The target is the bacterial hydrolase TatD.

Target sequence: MLKEPIKFVDAHTHVQFAAFEKDWKETIDRALGKNVWLVNVGTQKDTSLRAVEIARKYDKGIYAAVGLHPVHTEKSFHDVKELGTDDTTREFTSRGEAFDFAHYKKLAEDPKVVAIGECGLDYYHLGDSTKKRQAETFAAQIALAREVGKPLMIHCRSGVPERASPNIGAGRNAFSDLIAILKSEKLPERPGIVHFFSGTNENARELLDLGFFFTFGGVITFPPKAGKLAGDYDEVIKMIPLERILSETDAPYVTPVPYRGKRNEPAYVVEVVKKLAEIKEKSLPEMAGIIFENARQMFLI

Starting binder sequence: EDAIDEAMRNLTLEIYQRAFRQYQQAARRLDELEESDDDDDEEALEEAYYYYFDLFDRLMRLEGRYFRALRRRR

Structure prediction before any mutation:
């Protein structure tokens, strides 16, 4: 039996989110105890700052990404009643954030910051009128990534008809626009990661040609019925070279089997790596080692 | 005053926590429907799947409100 534990990476997680407010430290300690290293990903000013603050508390294994997610560039309205719950509160508005280059640059210069993101395009939640602002905000973050010499952590979701799967790109093609923007900009030397990849094999090939890596998360573990609705990840995962694959949780959301129903956490990335190992026909230690080396190369950790 | 900011923060967190419990319940519903042998449950599974991801998406937006409420305390 080997004495060296297997190393794992959760390349995209949100332990700074409200779901972990009471126990984020214990959650991280569980991950480190299973030899899981992680990147805490900001989505706006506050969550980016918090990700850096948490990462600074650890010598190794806990890192941050800072950036402005496309859903936070626009004003949004929430009505708790729409969720079918007993409603004792009024509708609230989330104000949009304009991208403050100087603020994010100051955060990004911290050695614990390993990527610029979460940034990109979201045509699933946001209407056509927002596309220009999304593209401009994304381009500004590409410029930041190039300036600080750090890779991108990319969010991209295509629009779909109301009844279509969120992972099936039946609407206008956000990946086509994403790729066009990436080709028109000077990329950082390590271009980045497309997180929670949901594009086609053709999208993946074009992104591979640009030098991108891909994360896969808990949705790939879903049983055959739900997995069919989520899209068939097996084919695209088989096509992507081993050297471009990363694993993630996107905690607290999208919990992998067998923990579905529980709050997701970085320690559960082991279940995602097991599924990746199955698809790529590798043992768990082999697949985990490949993913860890990929993360080391991309994040310089 | 600080009392008003704290009340808004607590209300925002309460809304988020309620939505998160709904999300976890939706996840367990998916497990139940996935384990069902009843062919009539296929339409229900599809509906539950979209609801699960609709809740996921709303939680991402609610997270922004919670952190803005925290920021006002400063």
């Amino acid at each position: 039996m080997l004495k060296e534990p297997i190393k794992f990476v959760d390349a995209h997680t949100h332990v700074q989110f409200a779901a972990f407010e009471k126990d984020w430290k214990e959650t991280i300690d569980r991950a480190l105890g299973k030899n899981v290293w992680l990147v805490n990903v900001g989505t706006q000013k506050d969550t980016s700052l918090r990700a850096v603050e948490i990462a600074r508390k650890y010598d190794k294994g806990i890192y941050a990404a800072v950036g402005l997610h496309p859903v936070h560039t626009e004003k949004s309205f929430h009505d708790v009643k729409e969720l079918g719950t007993d409603d004792t509160t009024r509708e609230f508005t989330s104000r949009g954030e304009a991208f403050d280059f100087a603020h994010y640059k100051k955060l990004a210069e911290d050695p614990k910051v390993v990527a610029i993101g979460e940034c990109g395009l979201d045509y699933y939640h946001l209407g056509d009128s927002t596309k220009k602002r999304q593209a401009e905000t994304f381009a500004a973050q590409i410029a930041l990534a190039r300036e600080v010499g750090k890779p991108l952590m990319i969010h991209c979701r295509s629009g779909v008809p109301e009844r279509a799967s969120p992972n099936i790109g039946a609407g206008r093609n956000a990946f086509s626009d994403l790729i066009a923007i990436l080709k028109s900009e000077k990329l950082p030397e390590r271009p980045g990661i497309v997180h929670f990849f949901s594009g086609t094999n053709e999208n993946a090939r074009e992104l591979l040609d640009l030098g991108f890596f891909f994360t896969f998360g808990g949705v790939i573990t879903f049983p055959p019925k739900a997995g069919k609705l989520a899209g068939d990840y097996d084919e695209v995962i088989k096509m992507i070279p081993l050297e471009r694959i990363l694993s993630e949780t996107d905690a607290p959301y999208v919990t992998p089997v067998p923990y579905r129903g529980k709050r997701n956490e970085p320690a559960y990335v082991v279940e995602v790596v097991k599924k990746l190992a199955e698809i790529k026909e590798k043992s768990l230690p082999e697949m985990a080692g490949i993913i860890f080396e990929n993360a080391r190369q991309m994040f310089l950790i | 005053e600080d009392a008003i900011d704290e009340a808004m923060r607590n209300l925002t967190l309460e809304i988020y926590q309620r939505a998160f419990r709904q999300y976890q319940q939706a996840a367990r519903r998916l497990d139940e429907l996935e384990e069902s042998d009843d062919d009539d449950d296929e339409e229900a599974l599809e509906e539950a799947y979209y609801y699960y991801f609709d809740l996921f998406d709303r939680l991402m937006r609610l997270e922004g409100r919670y952190f803005r409420a925290l920021r006002r305390r400063r």

All structures and binding effects described here are computed predictions, not measurements.

## Design 1

Should the starting binder with Q22M in helix 1, S36Q in the loop, and R61T and R68Q in helix 2 be considered a gain-of-binding variant?

Result: No, predicted binding is about the same. Met22 reaches the target's Leu83, Thr61 meets its His78, and Gln68 rests against its Ser94 while hydrogen bonding to its Arg95 backbone. The binder also loses the hydrogen bond from its Ser36 backbone to the target's Lys225, so gains and losses may cancel. The starting binder remains the current lead.

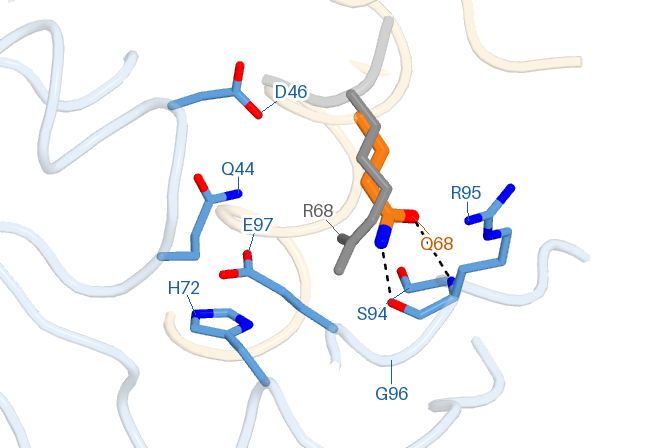
R68Q near the target's Ser94, Arg95 and Gly96, with the old side chain gray, the new one orange and target residues blue. Here and below, any dashes link polar atoms that lie close in one sampled model; only those that persist from model to model count as bonds in the text.

## Design 2

Does Y49W, in helix 2, gain or lose affinity compared with the current lead?

Result: Neither; predicted affinity is roughly conserved. Tyr49 lies against the target's Ala230, and the larger tryptophan also reaches Val219, Phe222, Ala226 and Leu229. This nonpolar patch accepts either ring, but wider coverage brings no clear benefit, perhaps because the binder's Phe56 loses the target's Val254. Tyr49 stays.

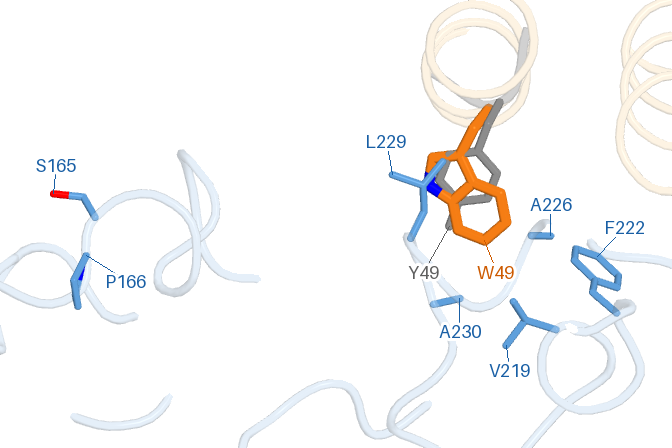
Y49W with the target's Val219, Phe222, Ala226, Leu229 and Ala230.

## Design 3

What's the verdict on R58Y, in helix 2?

Result: Favourable: predicted binding improves. Arg58 only grazes the target's Glu82, whereas tyrosine settles against its Leu83. A flat ring probably suits that nonpolar side chain better than a flexible, charged arginine does. Although the binder's Glu63 loses some contact with the target's Ala18, this design becomes the current lead.

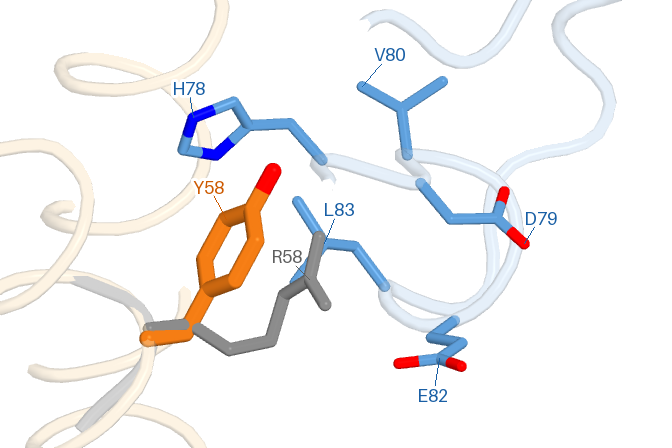
R58Y with the target's His78, Val80, Glu82 and Leu83.

## Design 4

Is binding gained with D31L and E34S in helix 1, S36A in the loop and G64K in helix 2?

Result: No, the design is predicted to lose binding. Leu31 touches the target's Pro223 and Arg260 but cannot keep aspartate's salt bridge to that arginine. Ser34 gives up Glu34's hydrogen bonds to the target's Lys225 and Ala226. Ala36 keeps its backbone bond to Lys225, and Lys64 adds one to the target's Arg95 backbone. Removing the two acids beside a basic stretch of the target is a plausible cause, though neither change is tested alone. All four are dropped.

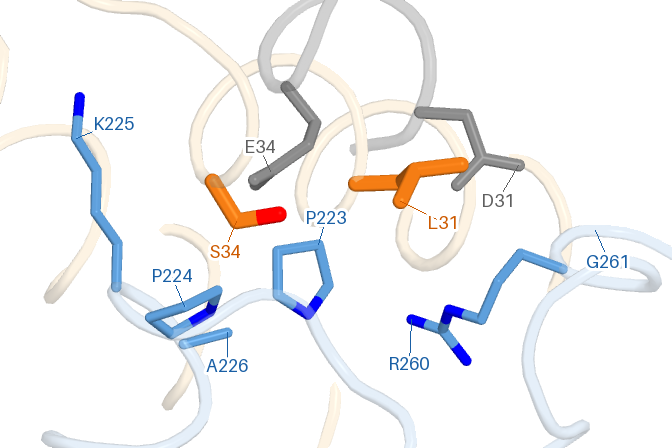
E34S and D31L with the target's Pro223, Lys225, Ala226 and Arg260.

## Design 5

Does F20L, in helix 1, raise or lower affinity relative to the current lead?

Result: It lowers predicted affinity. Phe20 sits against the target's Ala19, Pro252, Tyr253 and Arg263, while leucine only brushes Ala19. Both side chains are hydrophobic, so the site appears to need the reach and broad face of the ring. Phe20 stays.

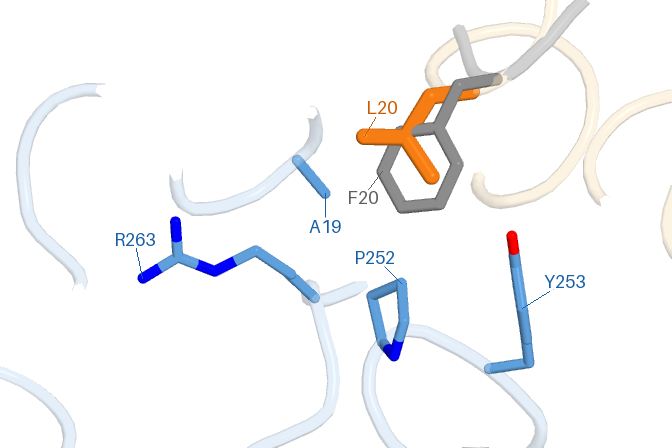
F20L with the target's Ala19, Pro252, Tyr253 and Arg263.

## Design 6

What's the verdict on R61H, in helix 2?

Result: Neutral, with predicted binding essentially unchanged. Arg61 makes only glancing contacts, whereas the compact histidine hydrogen bonds to the target's Ser76 and nestles against its His78. The binder's Tyr58 also picks up the target's His78 and Glu82. The closer fit does not translate into a gain, and the contacts do not show why. The current lead keeps Arg61.

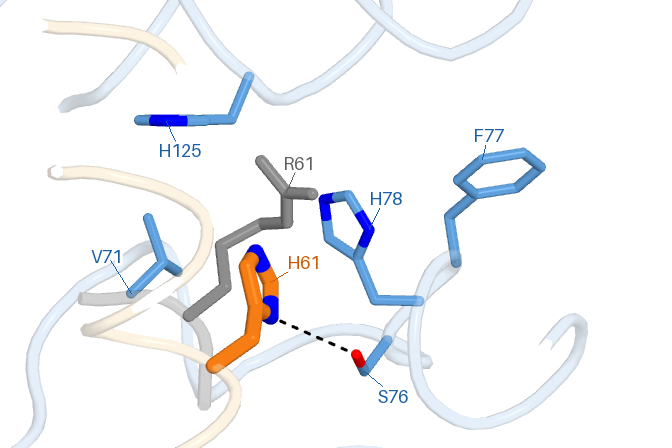
R61H with the target's Val71, Ser76, His78 and His125.

## Design 7

Should Y23F in helix 1, with D54Y and L55F in helix 2, be considered a gain-of-binding variant?

Result: No, predicted binding is far weaker. Phe23 still meets the target's Tyr253, but without a hydroxyl it cannot hydrogen bond to the Val254 backbone. Asp54 and Leu55 lightly touch the target's Tyr124 and Leu83, respectively, and their aromatic replacements find no lasting partner. The binder also shifts on the target. The missing bond, the added bulk or both could be responsible, and none of the changes is kept.

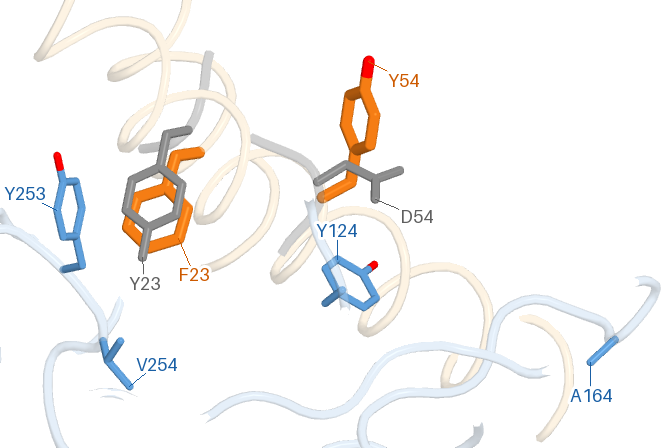
Y23F and D54Y with the target's Tyr124, Tyr253 and Val254.

## Design 8

Does D57N, in helix 2, gain or lose affinity compared with the current lead?

Result: It is predicted to lose affinity. Asparagine is nearly the same shape as aspartate and preserves the contacts with the target's Tyr124 and His125, including the hydrogen bond to His125. Being uncharged, it forfeits the salt bridge to the target's Arg157. That points to the negative charge as the important feature, and new hydrogen bonds from the binder's Arg68 do not compensate. Asp57 stays.

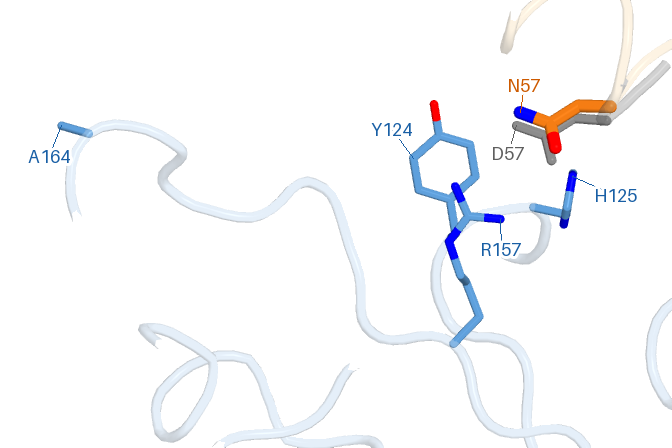
D57N with the target's Tyr124, His125 and Arg157.

## Design 9

What's the verdict on L11F, A27P and E34I, all in helix 1?

Result: Unfavourable, with weaker predicted binding. Position 11 stays at the fringe of the interface with either side chain. Pro27 contacts the target's Arg260, but proline lacks the backbone NH that a helix relies on and may strain it. Ile34 keeps the target's Pro223 while losing the hydrogen bonds to Lys225 and Ala226, much as Ser34 does in Design 4. Either of these two changes could explain the decline, and the current lead stands.

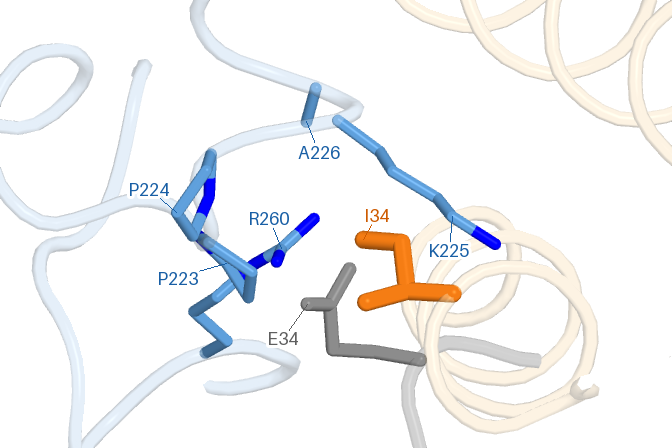
E34I with the target's Pro223, Lys225, Ala226 and Arg260.

## Design 10

Is binding gained with R28F in helix 1 and Y50A, D54P and R65A in helix 2?

Result: No, it is expected to weaken. Phe28, like the arginine before it, only skims the target near Gly261. Ala50 and Pro54 lose the faint contacts of their predecessors, and Ala65 gives up Arg65's contact with the target's His78. The binder shifts, and its Asp31 loses the salt bridge to the target's Arg260, although its Glu34 gains one. A proline within helix 2 may contribute, but the four effects cannot be separated. The changes are discarded.

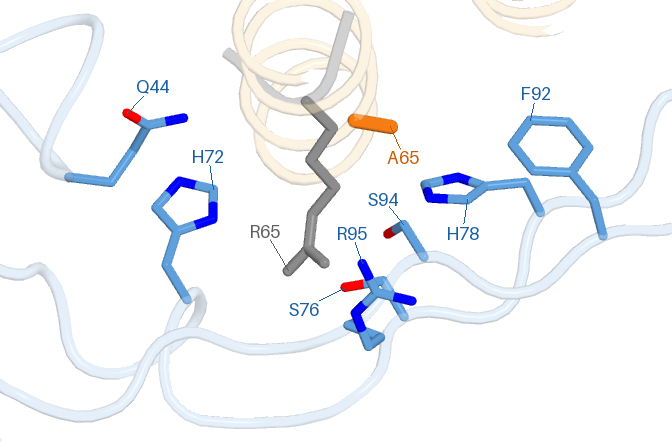
R65A with the target's His78, Phe92 and Ser94.

## Design 11

Does E63Q, in helix 2, raise or lower affinity relative to the current lead?

Result: Neither; computed affinity is about the same. Like Glu63, glutamine lies against the target's Phe17 and hydrogen bonds to its Ala18 backbone. In contrast to Asp57, this acid has no salt bridge to lose, so length and hydrogen bonding seem to be enough. Glu63 stays.

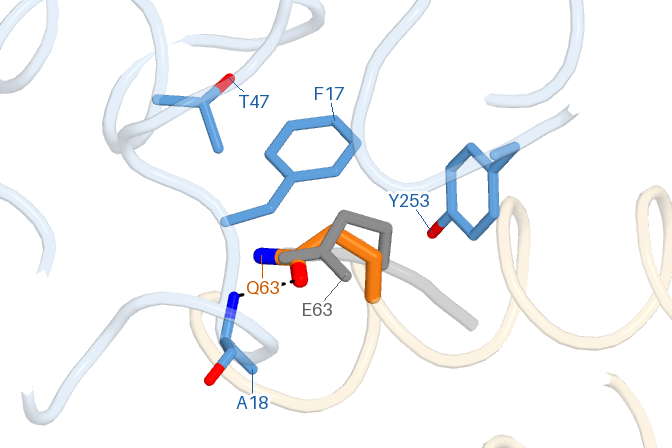
E63Q with the target's Phe17 and Ala18.

## Design 12

What's the verdict on D37S in the loop, with R61H and F67W in helix 2?

Result: Favourable: binding is predicted to improve. Neither residue at position 37 holds on to the target. His61 hydrogen bonds to the target's Ser76 and Asp79 and touches its His78. Trp67 retains phenylalanine's contacts with the target's Asp46 and Thr47 and extends to Arg50, a side chain well suited to lying against a large ring. Since R61H alone is neutral in Design 6, the gain probably needs at least one of the other changes. All three enter the current lead.

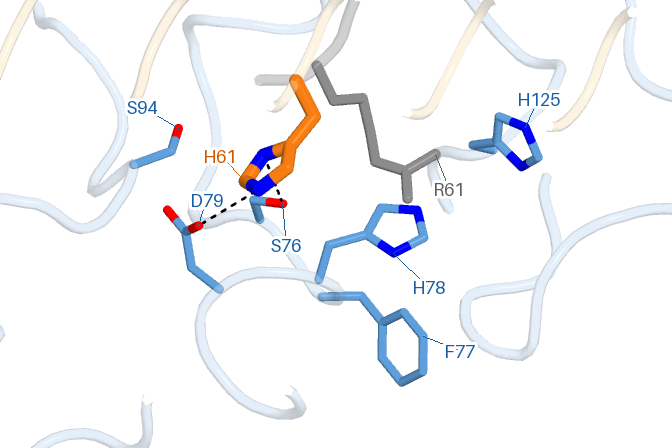
R61H with the target's Ser76, His78 and Asp79.

## Design 13

Should Q22R in helix 1, with F53W, F56K and G64E in helix 2, be considered a gain-of-binding variant?

Result: Yes, it is predicted to gain binding. Arg22 reaches the target's Thr85, where glutamine had no partner, and Trp53 trades the target's Phe222 for Phe196 and Val254. Lys56 lays its hydrocarbon stem along the target's Tyr253 and Val254 and forms a salt bridge with Asp250, which phenylalanine cannot do. Glu64 hydrogen bonds to the target's Ser94 and Gly96 backbone, where glycine offers no side chain.

The binder also shifts, and its Glu34 now pairs with the target's Arg260. No single change can take the credit, and all four are carried into the current lead.

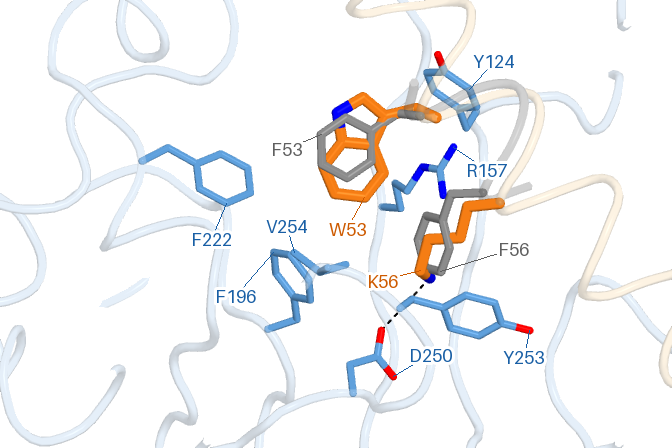
F53W and F56K with the target's Phe196, Phe222, Asp250, Tyr253 and Val254.

## Design 14

Does the variant with Q24F and A27P in helix 1, D41E in the loop and Y52R in helix 2 gain or lose affinity compared with the current lead?

Result: It loses a great deal of predicted affinity. Phe24 spreads over the target's Gly261, Lys262 and Arg263 but sacrifices glutamine's hydrogen bond to the Gly261 backbone. The binder's Arg28 loses its bond there too, possibly because Pro27 distorts the helix. Glu41 fails to keep Asp41's salt bridge with the target's Lys225. Arg52 replaces a lightly engaged tyrosine and brings positive charge close to the target's Arg260, where repulsion is likely. Any of these could contribute, and none is kept.

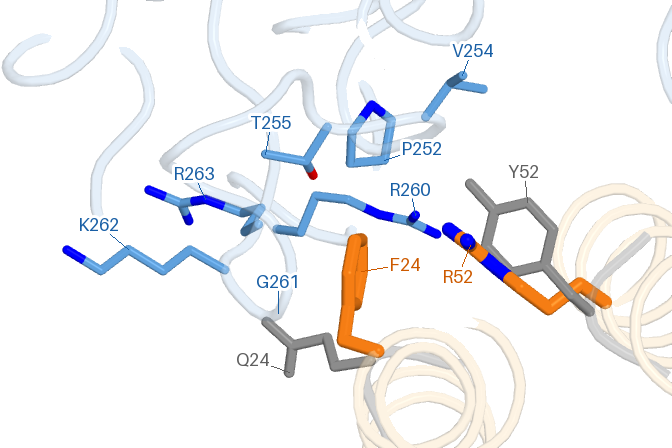
Q24F and Y52R with the target's Arg260, Gly261, Lys262 and Arg263.

## Design 15

What's the verdict on D38S in the loop, with Y58R, H61R and R68A in helix 2?

Result: Neutral, with little change in predicted binding. Ser38 loses the backbone hydrogen bond to the target's Lys225. Arg58 abandons tyrosine's contacts with the target's His78, Val80, Leu83 and Phe92. Arg61 gives up histidine's hydrogen bonds but forms a salt bridge with the target's Glu82, and Ala68 removes a positive charge beside its Arg95. These electrostatic changes may offset the lost ring contacts, so the advantage of Tyr58 in Design 3 may depend on its neighbours. The current lead is retained.

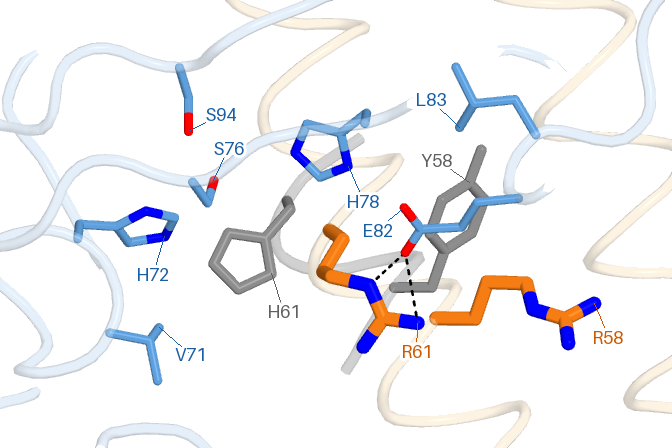
H61R and Y58R with the target's His78, Glu82, Leu83 and Ser94.

## What the target wants

The best binder overall is Design 13, which carries Q22R, D37S, F53W, F56K, R58Y, R61H, G64E and F67W. It is predicted to bind far better than the starting binder, and its interface is modelled with confidence.

Final binder sequence: EDAIDEAMRNLTLEIYQRAFRRYQQAARRLDELEESSDDDDEEALEEAYYYYWDLKDYLMHLEERYWRALRRRR

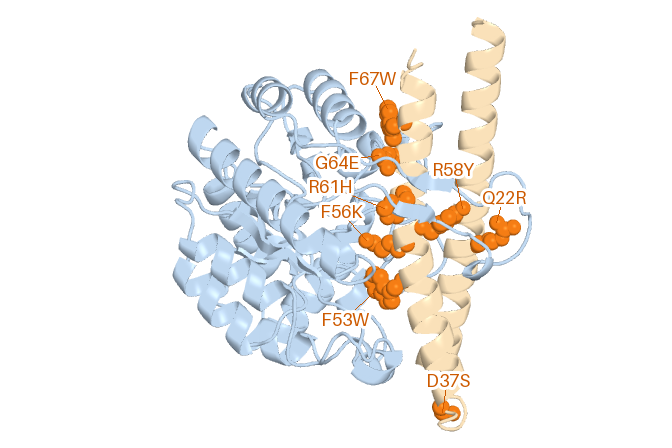
The whole final complex, with the target pale blue, the binder pale orange and the side chains that differ from the start as orange spheres.

The clearest preferences come from single changes. The predictions favour an aromatic ring at binder position 20 against the target's Pro252 and Arg263, a negative charge at 57 facing its Arg157, and tyrosine at 58 beside its Leu83, although arginine there is tolerated alongside other changes.

With less certainty, they favour keeping the binder's Tyr23 and Gln24 for hydrogen bonds to the target's backbone, and its Asp31, Glu34 and Asp41 opposite the target's Arg260 and Lys225. As a group, they also support tryptophans at 53 and 67, Lys56 facing the target's Asp250, Glu64 near its Ser94, and Arg22 near its Thr85. Positions 49, 61 and 63 each accept an alternative with little predicted effect.

The predictions argue against shrinking Phe20 or neutralising Asp57. Proline within either helix, replacement of Glu34, aromatic bulk at 54 and 55, and arginine at 52 beside the target's Arg260 appear only in designs with weaker predicted binding, though always with other changes. Extra contacts alone are no guarantee of a predicted gain.